# Minibinder mutations against a Streptomyces DJ-1/PfpI family protein

The target was a DJ-1/PfpI family protein from an unclassified Streptomyces.

Target sequence: MPQSRTVVVLSFPGYQEVEFWYPVFRAREAGADLHLVTSDPEGCESHLGYPVVPTSTVEHLAGLTIDALVVPGGVGAVPVASAGQRALIGDFSVRHGHLVSSGTGTDLVRSLLGPGFTSPNWLTAPDADGMPELYRELFSRWSQK

Starting binder: MRRRFRSRAERRRYALRVRRRLLRKLRRLFRESGDQTPRIERLLAAVEEIIEPGIDPYYFRRR

This is the structural model for those sequences.
């Protein structure tokens, strides 16, 4: 049954725990090929100090089709992305798959893609409370087309 | 804004409090997902397994 999706979840210093971990757990339950990519190669901590260790570097993703690129927000601040993370976001705007952002992560995406950019494959939620609806929509799209 | 800890034990206790709050919120959101299949129950169980053994602040050696 080789029909796993490739899911990349970005992480940044000060990340909102739910906006990061909810996608991670939902993707894991769905059997995704999951990649956690932090801006600092040693990892980072949430705004409350909860750590994450990266599983992959941007270089490890070269040549992979990314079915979902997830961009969580911070708390009260737009995340500061590494050059590699910025490139992933920038390239995703013209490729297949979904860009899934929330909170101030959506502000990061907008700053990189431009204030007028829209796409039917760019899914957003305003905050952590929007996670169930956001990922219900993503999985619905995967099940149909 | 930097948290200052007098020992590794104090830092660990703080991290466990953060973990507990995170788990509570995740359980609520998983229930709100509208998925009433056994997968949600397995997802909740998996959260306990992953976070409990890996809540150590130095857990980055696990995947």
């Amino acid at each position: 049954m080789p029909q796993s999706r490739t899911v990349v979840v970005l992480s940044f210093p000060g990340y909102q725990e739910v906006e990061f971990w909810y996608p991670v757990f939902r993707a894991r339950e769905a059997g995704a090929d999951l990649h956690l990519v932090t801006s600092d190669p040693e990892g980072c901590e949430s705004h409350l100090g909860y750590p994450v260790v990266p599983t992959s570097t941007v270089e490890h993703l070269a040549g992979l089709t990314i079915d979902a690129l997830v961009v969580p927000g911070g708390v009260g601040a737009v995340p500061v992305a590494s050059a590699g993370q910025r490139a992933l976001i920038g390239d995703f705007s013209v490729r297949h798959g979904h860009l899934v952002s929330s909170g101030t992560g959506t502000d990061l995406v907008r700053s990189l893609l431009g204030p007028g950019f829209t796409s039917p494959n760019w899914l957003t939620a305003p905050d952590a409370d929007g996670m169930p609806e956001l990922y219900r929509e993503l999985f619905s799209r995967w099940s149909q087309k | 804004m930097r948290r200052r800890f007098r020992s590794r034990a104090e830092r660990r206790r703080y991290a466990l409090r953060v973990r507990r709050r995170l788990l509570r919120k995740l359980r609520r959101l998983f229930r709100e997902s509208g998925d009433q299949t056994p997968r949600i129950e397995r997802l909740l169980a998996a959260v306990e397994e992953i976070i409990e053994p890996g809540i150590d602040p130095y857990y980055f050696r696990r995947r």

All structures and binding effects described here came from a prediction model, not from laboratory tests.

## L29F

Binder L29, in the first helix, lay against target Y22 and P132. Set against the parent sequence (the best design so far), L29F was predicted to bind worse. The model could not place it reliably, perhaps because the ring was too bulky for this spot.

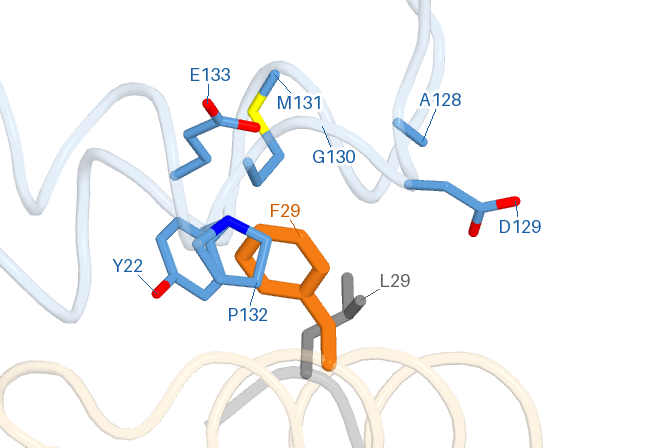
L29F overlaid on the parent's pose near target Y22 and P132, with the old side chain gray, the new one orange and target residues blue. Only one of the repeated predictions is pictured each time, with dashes for its possible hydrogen bonds; a bond that most other predictions lack is treated as absent in the text.

## R19F, R42N, I50E and P57V

Binder R19 touched target Y50, R42 formed a salt bridge with target E29, I50 contacted target F25 and R28, and P57 grazed target P51. This candidate ended up with weaker predicted binding and an uncertain pose. Putting a charge against target F25 may have hurt, but no mutation was isolated.

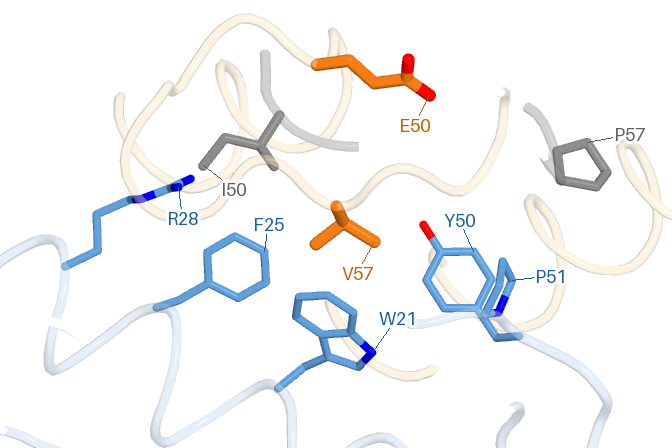
I50E and P57V overlaid on the parent's pose near target F25, R28 and P51.

## K25F and I50A

Binder K25 rested on target V18, and I50 on target F25 and R28. Per the model, these mutations probably impaired recognition severely. No dependable pose emerged; alanine may have left target F25 uncovered, though K25F could also have been responsible.

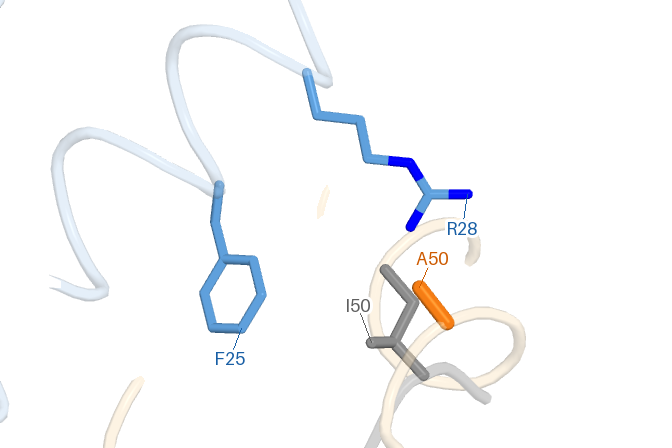
I50A beside target F25 and R28.

## L43N

Binder L43, in the second helix, contacted target R26 and E29. Compared with the parent sequence, L43N was indistinguishable in predicted binding, and it was not kept. N43 hydrogen-bonded to target E29, whose salt bridge passed from binder R42 to R39, while other polar contacts came and went. This charged edge apparently accepted a polar side chain as readily as leucine.

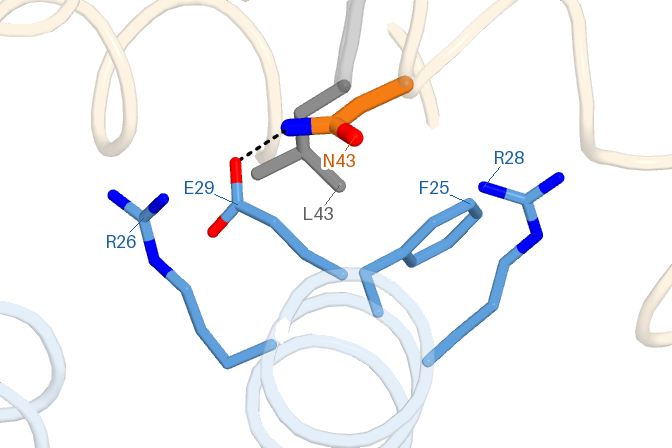
L43N beside target R26 and E29.

## F30L

Binder F30 sat against target Y22, F25 and R26. With F30L, the binder ended up binding far worse in the prediction. Its placement became unreliable, suggesting that leucine could not replace a broad, flat ring among the target's aromatic residues.

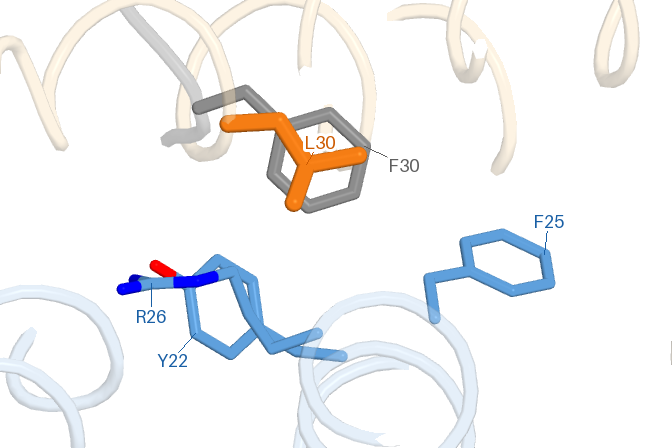
F30L beside target Y22, F25 and R26.

## R3L and L26F

Binder R3, in the N-terminal loop, brushed target L48, while L26 nestled among target W21, Y22 and F25. According to the model, the pair probably damaged recognition badly. The pose was unresolved. Crowding at position 26 seemed the likelier cause, given how little R3 touched.

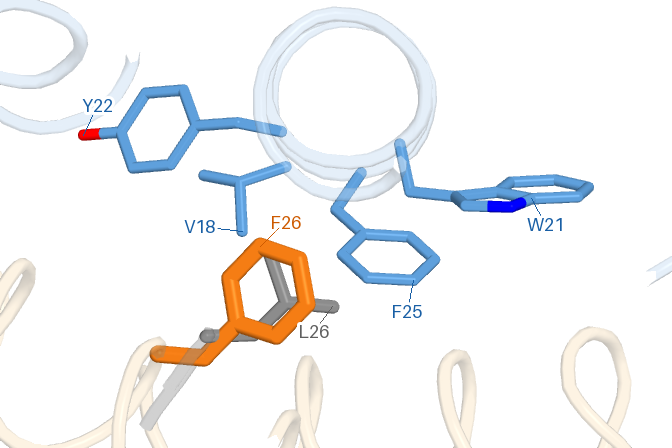
L26F among target W21, Y22 and F25.

## K25M, L26S, D35Q and P57I

Binder K25 met target V18, L26 met target W21, Y22 and F25, and loop residues D35 and P57 skimmed target R26 and P51, respectively. Against the parent sequence, this candidate's predicted binding was far inferior. It found no convincing placement. A small, polar serine plausibly suited the aromatic patch poorly, although the other mutations clouded that reading.

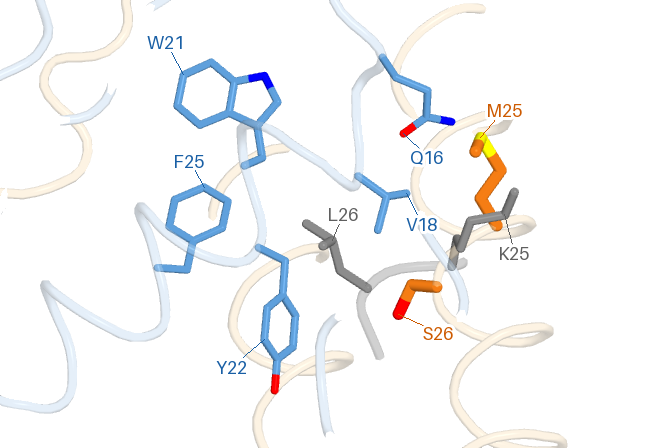
K25M and L26S near target V18, W21, Y22 and F25.

## L26V and E32P

Binder L26 contacted target W21, Y22 and F25, and E32 shared a backbone hydrogen bond with target R136. As for this pair, the binder was expected to bind much worse. The model settled on no pose. Valine has less reach than leucine and proline disrupts helices, so either could have been the cause.

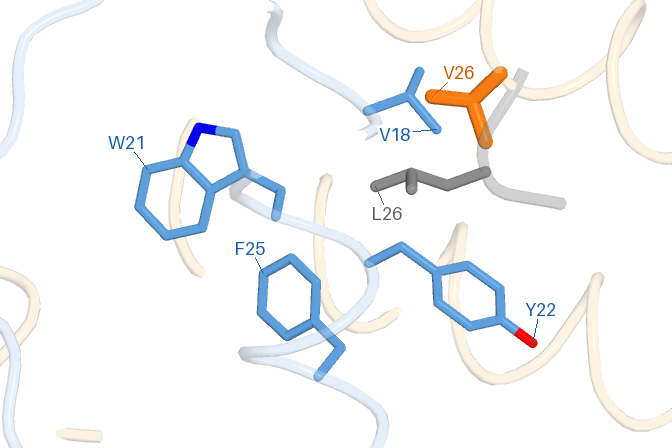
L26V among target W21, Y22 and F25.

## L22Y

Binder L22, in the first helix, was surrounded by target E17, V18, W21 and Y50. Per the model, L22Y probably caused a large loss of recognition. No trustworthy complex resulted, and tyrosine was likely too large for this enclosed site.

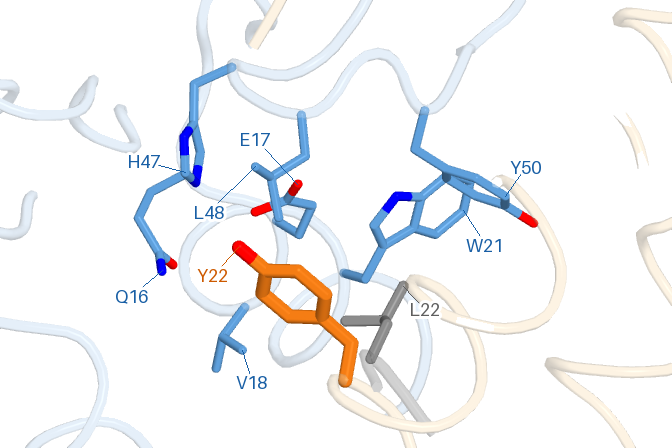
L22Y overlaid on the parent's pose among target E17, V18, W21 and Y50.

## L22S and F30Y

Binder L22 contacted target E17, V18, W21 and Y50, while F30 contacted target Y22, F25 and R26. Set against the parent sequence, the candidate was far inferior in computed binding. Its pose was doubtful. Serine may have underfilled one site, or tyrosine's hydroxyl may have lacked room or a partner at the other.

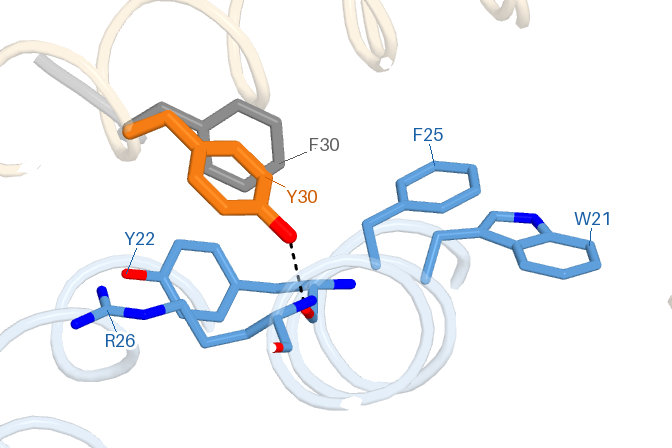
F30Y beside target Y22, F25 and R26.

## D35F, I51L, G54H and R61I

Binder D35 grazed target R26, I51 lay on target F25, G54 brushed target Y50, and R61 had no consistent partner. With these mutations, predicted binding ended up far better, and the candidate became the parent sequence.

F35 lay against target R26 and E29, and H54, in the second helix, reached target P51 and V53. L51 held no stable contact, and I61 only skimmed target R28. Salt bridges from binder R11 and R42 disappeared, as did the E32 hydrogen bond. The added ring surfaces may have outweighed those losses, but no single mutation could be credited.

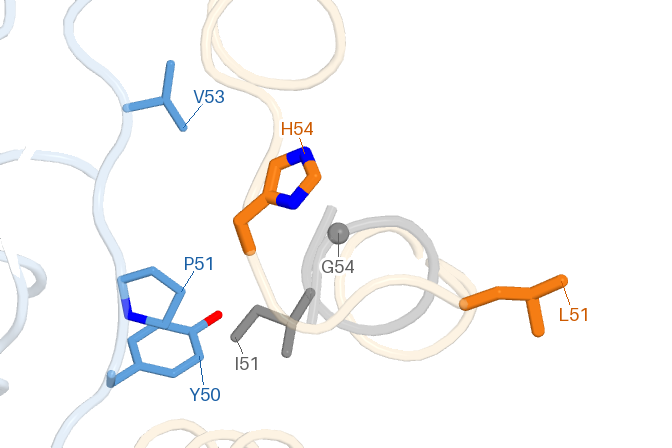
G54H and I51L near target Y50, P51 and V53, with the old binder overlaid on the new pose.

## P57A

Binder P57, in the C-terminal loop, no longer touched the target consistently. Per the model, P57A probably enhanced recognition, and it was carried forward. The pose shifted, A57 met target V53, and binder Y58 settled against target G43, C44 and E45. Removing proline's backbone constraint may have let the tail lie along the target.

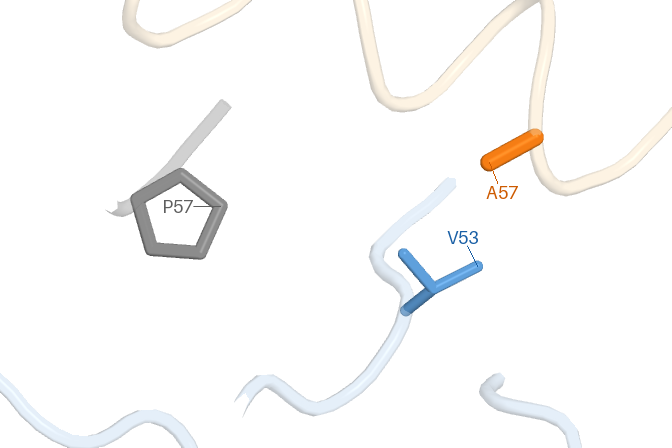
P57A beside target V53, with the old binder overlaid on the new pose.

## R21Y, L22H, L26F and Y59W

Binder R21 touched target L48, L22 touched target E17, V18 and W21, and L26 touched target Y22 and F25. Binder Y59 hydrogen-bonded to target E45 and rested on target P51. Compared with the parent sequence, this candidate was predicted to bind far more weakly. It could not be positioned with confidence. Rings at 22 and 26 may have crowded the interface, consistent with earlier candidates.

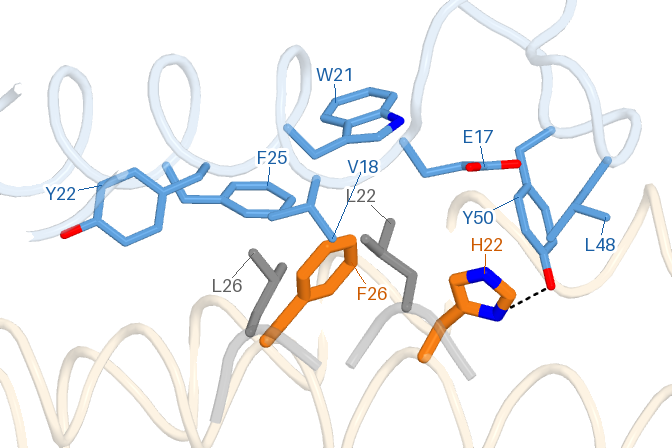
L22H and L26F near target V18, W21, Y22 and F25.

## R62H

Binder R62, near the C-terminus, made only glancing contact with target G43. As for R62H, the binder was expected to bind about as well as before, and the parent sequence stayed. H62 hydrogen-bonded to the backbone of target E42, and binder R11 regained its salt bridge with target E45. These contacts did not explain the unchanged result.

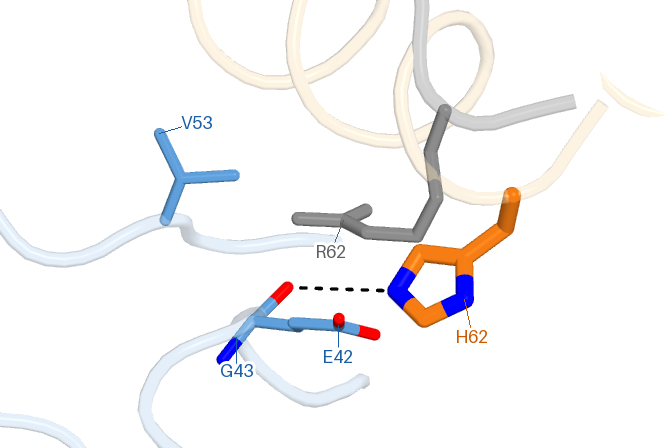
R62H beside target E42 and G43.

## R3F and A15M

Binder R3 now lacked a regular partner, and A15, in the first helix, touched target Y50. In the model, these mutations probably improved recognition, and both entered the parent sequence. F3 covered target L48 and G49, and M15 spanned target G49 and Y50. In the tail, binder A57 moved to target P51, and Y59 reached target E42 and G43 as Y58 lost contacts. More nonpolar coverage of this target segment plausibly helped, though the mutations were not separated.

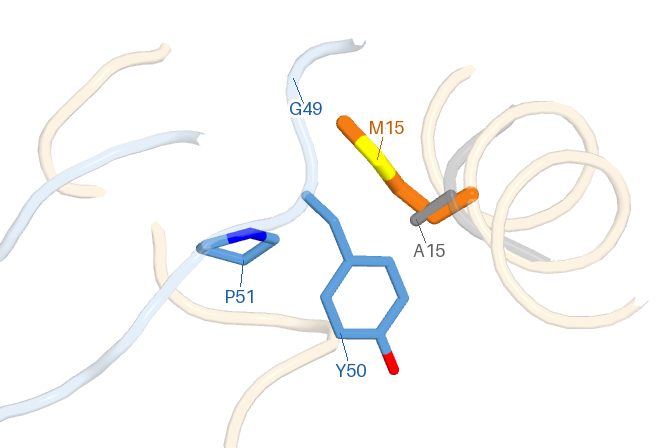
A15M beside target G49, Y50 and P51.

## L29A and A57R

Binder L29 contacted target Y22 and P132, and A57 contacted target P51. Set against the parent sequence, this candidate was indistinguishable in predicted binding and was not adopted. A29 kept target Y22, binder E32 took over target P132, and R57 touched target V53. Binder R28 lost its salt bridge with target D129. Position 29 seemed to tolerate shrinking better than enlargement, although A57R may have offset a loss.

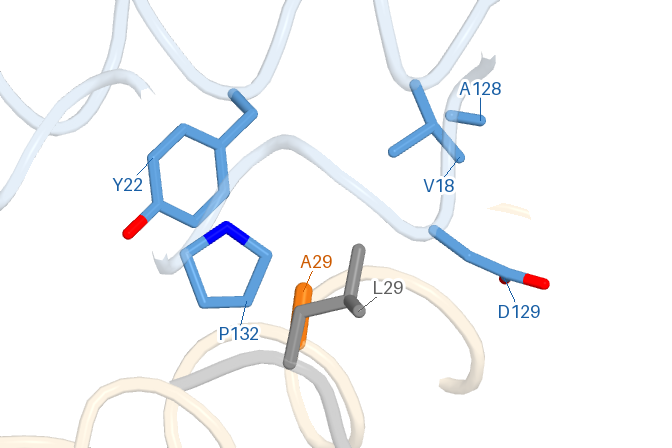
L29A near target Y22 and P132.

## What the predictions favored

The best design carried R3F, A15M, D35F, I51L, G54H, P57A and R61I. It had a confidently modelled interface and was predicted to bind far better than the starting binder.

Final binder: MRFRFRSRAERRRYMLRVRRRLLRKLRRLFRESGFQTPRIERLLAAVEEILEPHIDAYYFIRR

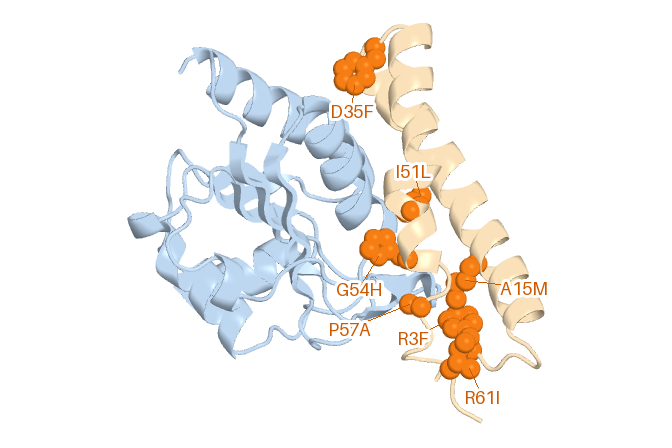
The final complex, with the target pale blue, the binder pale orange and side chains changed from the start as orange spheres.

The predictions favored a close nonpolar fit to target V18, W21, Y22 and F25, supplied by leucines at binder positions 22 and 26 and phenylalanine at 30. Binder I50 and, in the final pose, L51 also covered target W21 and F25. Every candidate altering 22, 26, 30 or 50 had worse predicted binding, although only L22Y and F30L were tested alone.

Gains came around that core. They accompanied large nonpolar side chains at binder positions 3 and 15 over target L48 to Y50, phenylalanine at 35 beside target R26, and histidine at 54 near target V53, all introduced in combinations. Alanine at 57 helped on its own. Binder positions 43 and 62 tolerated polar replacements, and several salt bridges appeared expendable. The predictions argued against resizing the core side chains, making them polar, or placing a bulky ring at binder position 29.